Substitutions in a minibinder against a Calicophoron daubneyi protein

The target is the MD-2-related lipid-recognition domain-containing protein from Calicophoron daubneyi.

Target sequence: MQAEKKTMTEFLILLLTAVTSQLTLASPVRFQDCGSSKGSLIEVHVDPCDSNPCTLYKGRQVTLKLVFNSKEHITDAKAVIHGIILGIPVPFPLEDARVCPNVEPACPLDPSVGKYTYTVSFPVKHAYPSIRLKVRVAIQNAEKENVICARLPVQISS

Starting binder sequence: QEEEEEGELSREERERYVEEFLAELRRRLRRVERRRGGGDEEEEEEEEEIRRFIREFQRRYRAYFQ

Folding the sequences together gives this model.
């Protein structure tokens, strides 16, 4: 009786810790569509994200996931990121803007596939200003037309 | 030998220009934040100066990435 109660207590503690670990799964963030003419954006995920708007911490990595469909058959696509600062889009170049090496299912993008997930990780540099801003992220075809376009608020902090 | 595509800056040049721009932008934004409601008109003038600085960078950025 006493041993069984202690075992159930340890099980409940383990269950609590396992549940909190599973609850750290990133939820999709709110976004505004900014012209997804060749596809549809379903979800945007930012990891880590511990606030609303998500805080991007200098000196750390952040991972962005875009869940989308394409209306076209696309063999080459690029990601384009801007920060909107005081109403002005400022380009934030990626080390590797190619979508196809980082999308599941793999390219080519096909309208018959229900959804694709593009994943990119990048460092938040110490030189970045500590401000609230909107990030505009797009996936573009070879003609630089938007497959998807999203704007979402973030804040950059130390 | 294919580090640069036609019409693009080298990665090092691009990174240097962006780093210099971000450092100066950060300094200017900090100056605005240090003012604690001294006057809305002064804050608006400082913000407009920052917008002009950003637009100048955007013009230079386009020229280098054409």

All structures and binding changes here are computational predictions, unconfirmed by measurement.

Design 1 carries E2G+E19D, and its predicted effect on binding is essentially null. Position 2 has no steady target contact either way. In the binder's first helix, Glu19 only grazes target Lys125 and Ala127, while the shorter Asp19 packs against Lys125 and forms a salt bridge. That pairing brings no evident gain, so the starting binder remains the parent sequence.

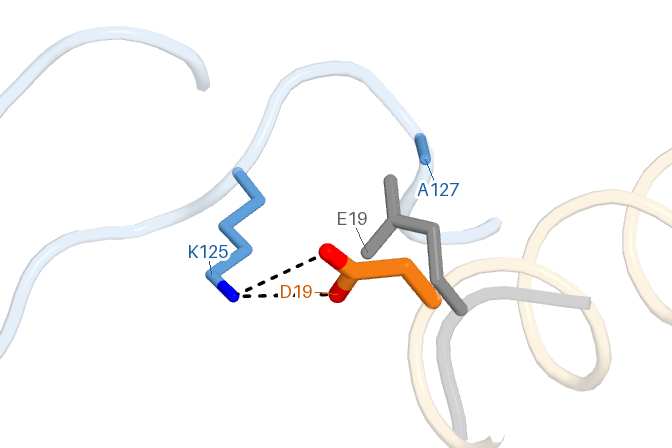
E19D near target Lys125 and Ala127, with the old side chain gray, the new one orange and target residues blue. These views use one predicted model apiece and draw its polar contacts as dashes; a bond that most other predictions lack is treated as absent in the text.

With E47K+R51K, design 2 is predicted to bind less tightly. In the parent's second helix, Glu47 brushes target Leu86, and Arg51 packs against Leu86 and Ile88. The variant cannot be placed confidently. Lysine may cover these hydrophobic residues less well than arginine, though the charge reversal at 47 could also matter.

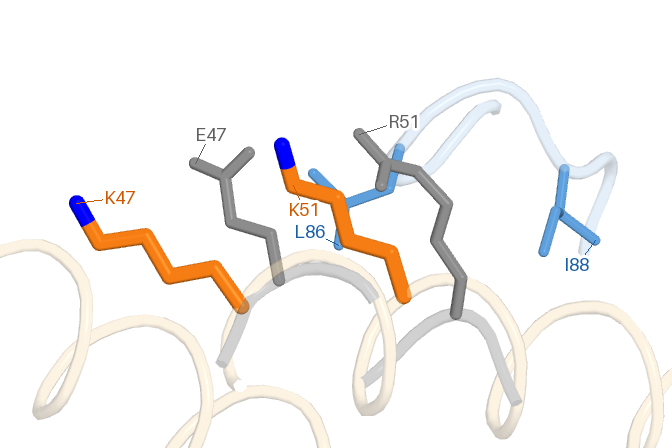
R51K and E47K laid onto the parent's pose beside target Leu86 and Ile88.

Design 3 introduces E15I+Q58R, and the binder is now expected to bind far more readily. Glu15 has no steady contact, whereas Ile15 packs against target Pro93 and Glu95, plausibly supplying nonpolar surface and removing an acid near another acid. In the second helix, Arg58 lies against target Ile88 and Pro89, which Gln58 only skims. Binder Arg11 also reaches Glu95, and Leu22 and Leu25 meet target Pro129, while Leu29 leaves Pro129 and Ile131. The substitutions share the credit, and this becomes the parent sequence.

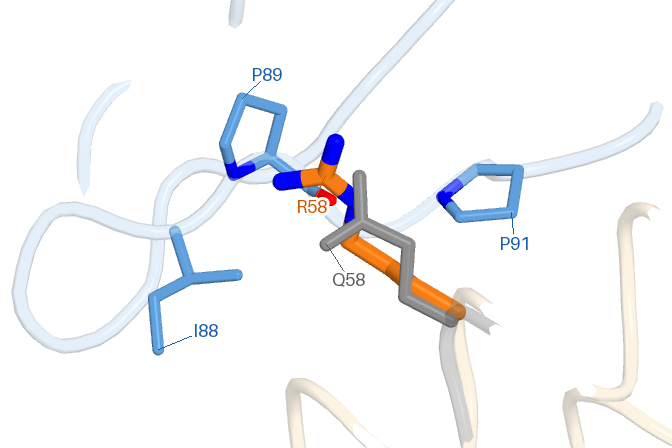
Q58R with target Ile88, Pro89 and Pro91.

R14F+V32A probably leaves design 4 binding much less tightly, with no reliable modelled pose. The parent's Arg14 packs on target Pro93, while Val32 has no steady contact. A rigid ring may fit there less well than a flexible arginine, but V32A cannot be excluded.

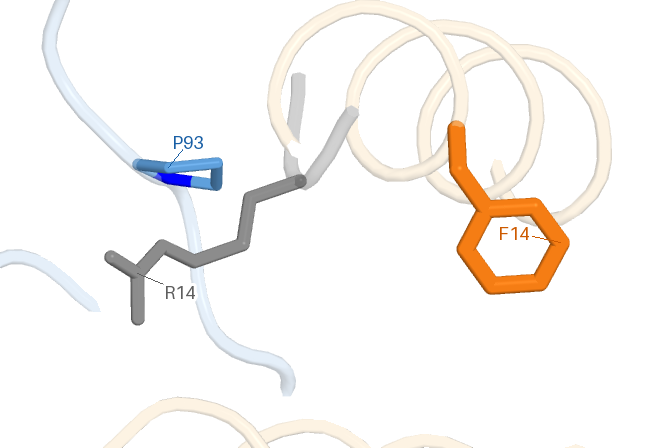
R14F laid onto the parent's pose beside target Pro93.

For design 5, V18F+Y61V, the computed effect is strongly unfavorable. Binder Val18 rests on target Pro93 and Tyr61 on Pro91, but the variant has no dependable placement. Phenylalanine may crowd the first contact, and valine gives up the aromatic face that suits a proline ring at the second.

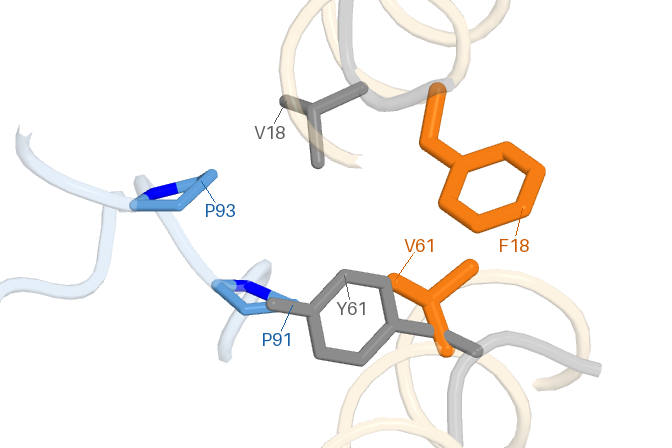
V18F and Y61V laid onto the parent's pose beside target Pro91 and Pro93.

With G7E+E19D+F65Y, design 6 appears in the prediction to bind far less tightly, and its position is uncertain. Glu19 in this parent already forms a salt bridge with target Lys125, and aspartate keeps that charge. Gly7 and Phe65 have no steady target contact, so the contacts leave the loss unexplained.

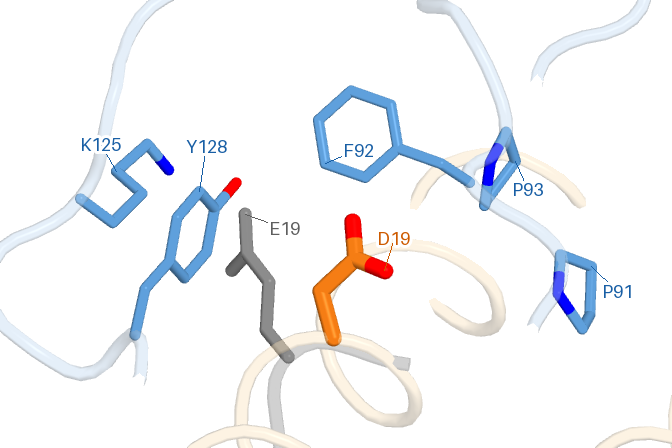
E19D laid onto the parent's pose, with target Pro91, Phe92, Pro93, Lys125 and Tyr128.

Design 7 takes I15E+R34Q+R58Q and is predicted to bind much less readily. Glu15 loses the isoleucine's contacts with target Pro93 and Glu95, and Gln58 trades packing on Ile88 and Pro89 for a hydrogen bond to the Pro89 backbone. Position 34 stays out of contact. Binder Arg14 and Val18 also leave Pro93, and Leu25 leaves Ile85. New contacts elsewhere, including a hydrogen bond from Arg51 to the target's Leu86 backbone, apparently cannot replace this packing.

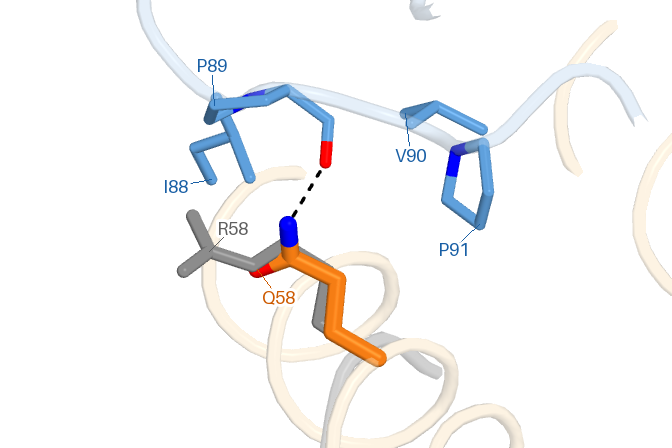
R58Q with target Ile88, Pro89, Val90 and Pro91.

In design 8, R58W+Y61V is likely to weaken binding greatly. Both substitutions alter second-helix residues that cover target Ile88, Pro89 and Pro91, and no convincing pose emerges. Tryptophan's bulk evidently does not make up for removing the arginine and tyrosine together.

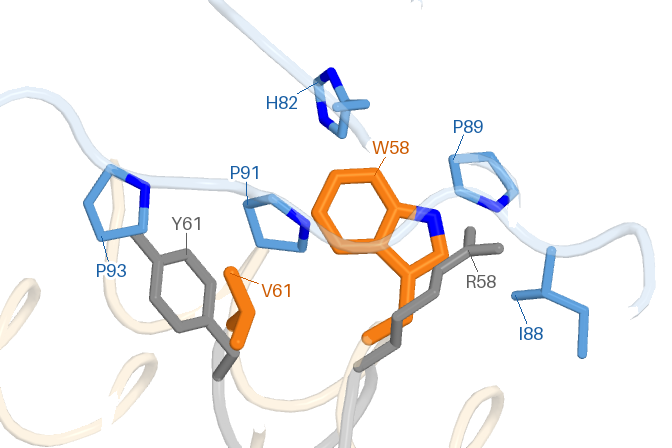
R58W and Y61V with target His82, Ile88, Pro89, Pro91 and Pro93.

The predicted effect of E13Q+Y61I in design 9 is highly unfavorable, with the binding geometry unresolved. Glu13 has no steady target contact, so suspicion falls on the loss of Tyr61 from target Pro91. Isoleucine is hydrophobic but lacks the ring's reach and flat face.

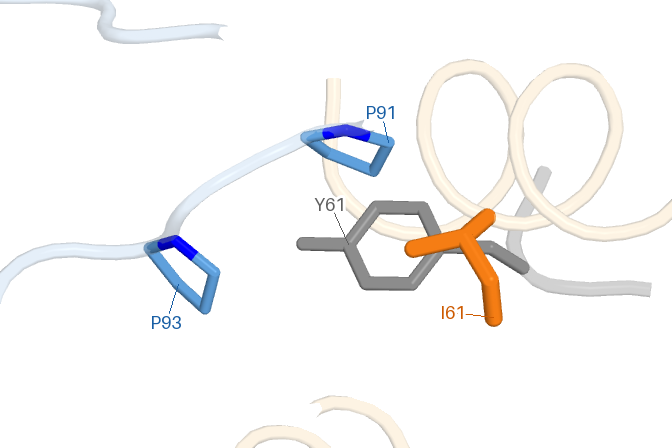
Y61I laid onto the parent's pose beside target Pro91 and Pro93.

With R27E+R58Q, design 10 is expected to hold the target far less tightly and finds no well-defined pose. Arg27 makes no steady contact, while Arg58 packs on target Ile88 and Pro89. The shorter glutamine may cover them poorly, although reversing the charge at 27 could contribute.

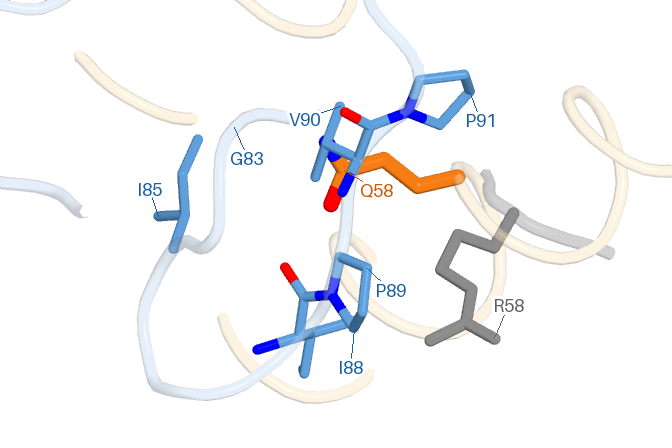
R58Q laid onto the parent's pose, with target Gly83, Ile85, Ile88, Pro89, Val90 and Pro91.

Design 11 carries R14E+R58S, and predicted binding falls sharply. The parent's arginines pack on target Pro93 and on Ile88 and Pro89, respectively; the variant cannot be reliably positioned. Both replacements are shorter, and Glu14 may also bring negative charge toward target Glu95.

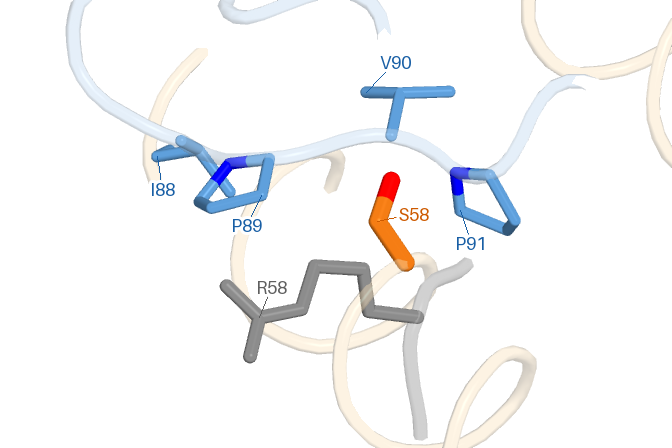
R58S laid onto the parent's pose, with target Ile88, Pro89, Val90 and Pro91.

R55F+Y61L probably makes design 12 a much weaker binder, without a trustworthy modelled pose. In the parent, Arg55 lies against target Ile88 and Tyr61 against Pro91. Leucine now joins valine and isoleucine in suggesting that an aliphatic group cannot stand in for Tyr61, though none is tested alone.

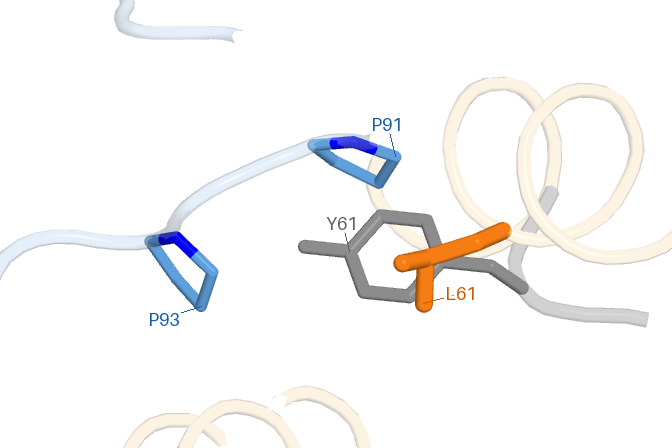
Y61L laid onto the parent's pose beside target Pro91 and Pro93.

For design 13, E19D+D40P+R62L, the computed effect is favorable. Asp19 keeps the salt bridge to target Lys125 and adds packing and a hydrogen bond with Tyr128. Second-helix positions 40 and 62 have no steady contact before or after, and binder Phe57 loses target Pro91. The shorter acid may bridge its partners well here, but E19D brings no gain in designs 1 and 6, so its companions may matter. This becomes the parent sequence.

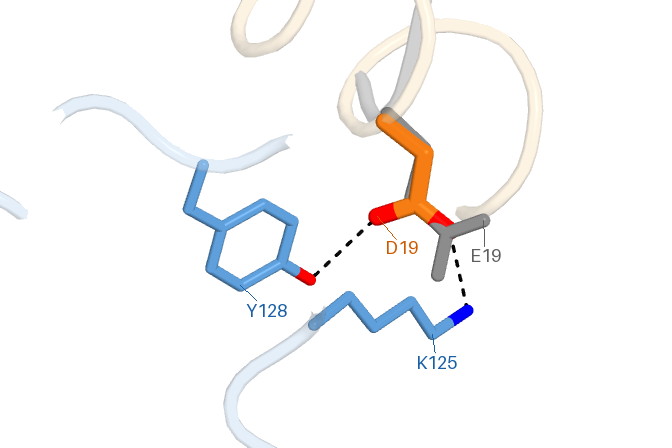
E19D with target Lys125 and Tyr128.

With E4L+R14F+Y61I, design 14 is predicted to bind far less tightly. Glu4 has no steady contact, but Arg14 and Tyr61 cover target Pro93 and Pro91. As in earlier designs replacing either one, the placement becomes uncertain, consistent with both proline contacts mattering.

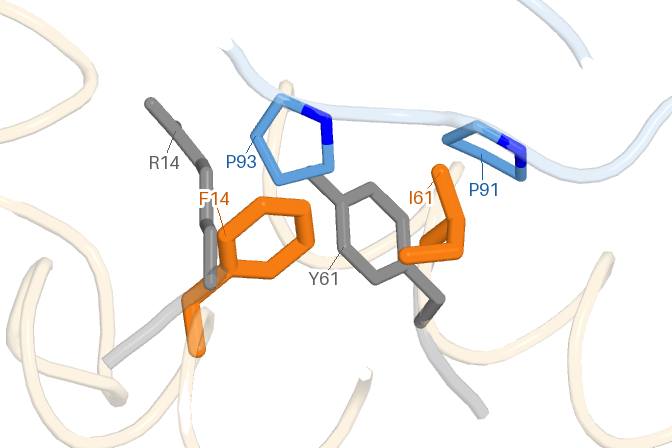
Y61I and R14F laid onto the parent's pose beside target Pro91 and Pro93.

Design 15 takes R11S+R26F+R55M and is expected to bind much less readily. Ser11 keeps the hydrogen bond to the target's Glu95 backbone but loses the packing. Phe26 removes a like-charge approach to target Lys58 and retains Tyr128 and Pro129, but loses Ala127. Met55 still packs on Ile88. Binder Leu22 gains target Phe92 and Phe57 regains Pro91, while Asp19 loses its Tyr128 contacts and its packing on Lys125. These first-helix losses may outweigh the relief of repulsion.

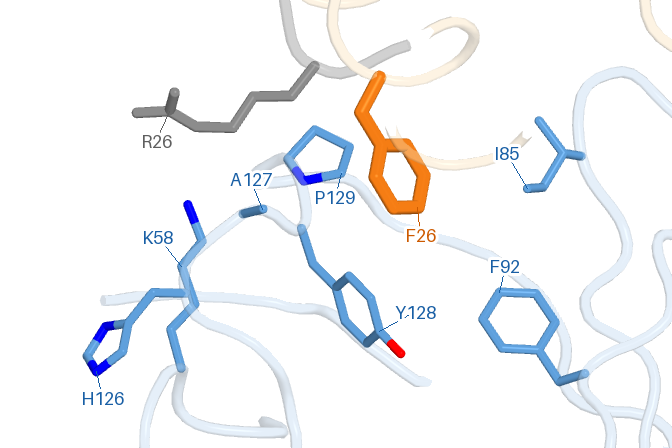
R26F with target Lys58, Ile85, Phe92, His126, Ala127, Tyr128 and Pro129.

In design 16, E4L+V32A+G38L probably weakens binding severely, leaving no credible modelled pose. None of the original residues steadily contacts the target, so contacts offer no explanation. Replacing Gly38 in the connecting loop might disturb how the helices sit together.

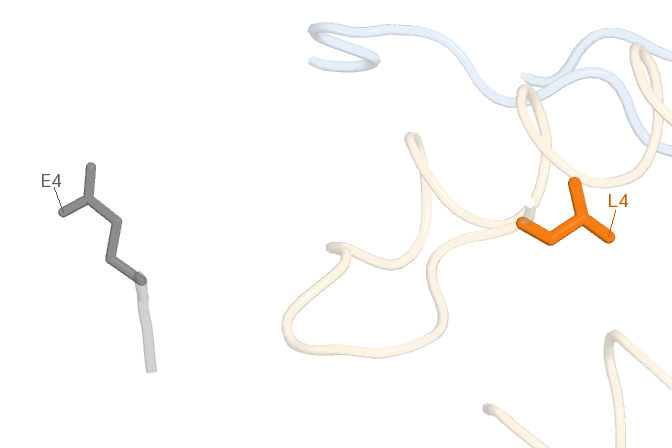
E4L laid onto the parent's pose, with no target residue close enough to draw.

Design 13 is the best overall, carrying E15I+E19D+D40P+Q58R+R62L. It has a confidently modelled interface and is predicted to bind far better than the starting binder.

Final binder sequence: QEEEEEGELSREERIRYVDEFLAELRRRLRRVERRRGGGPEEEEEEEEEIRRFIREFRRRYLAYFQ

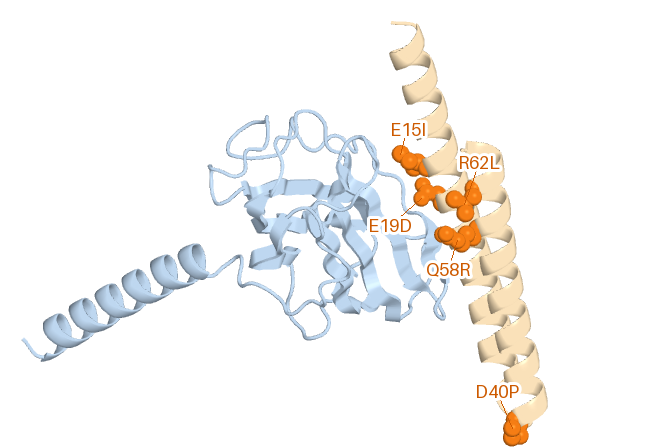
The final complex, with the target pale blue, the binder pale orange and side chains that differ from the start as orange spheres.

The predictions favor broad coverage of the target's nonpolar stretch from Ile85 to Pro93. On the binder's second helix, that means hydrophobic Ile50, Ile54 and Phe57 against Ile85, Leu86, Ile88 and Val90, long arginines at 51 and 55 over Ile88, and an aromatic Tyr61 on Pro91. Arg58 both packs on Pro89 and hydrogen bonds to its backbone.

On the first helix, they favor Arg14 with aliphatic Ile15 and Val18 around target Pro93, Arg11 at Glu95, and an acid at 19 reaching Lys125 and Tyr128. Binder Phe21 covers Val90, while Leu22, Leu25 and Arg26 gather around Pro129.

Because every substitution is tested in combination, the cautions are inferences. The predictions disfavor aliphatic replacements for Tyr61, replacing Arg14 or Arg58, returning an acid to position 15, and assuming that residues outside the interface can be changed freely.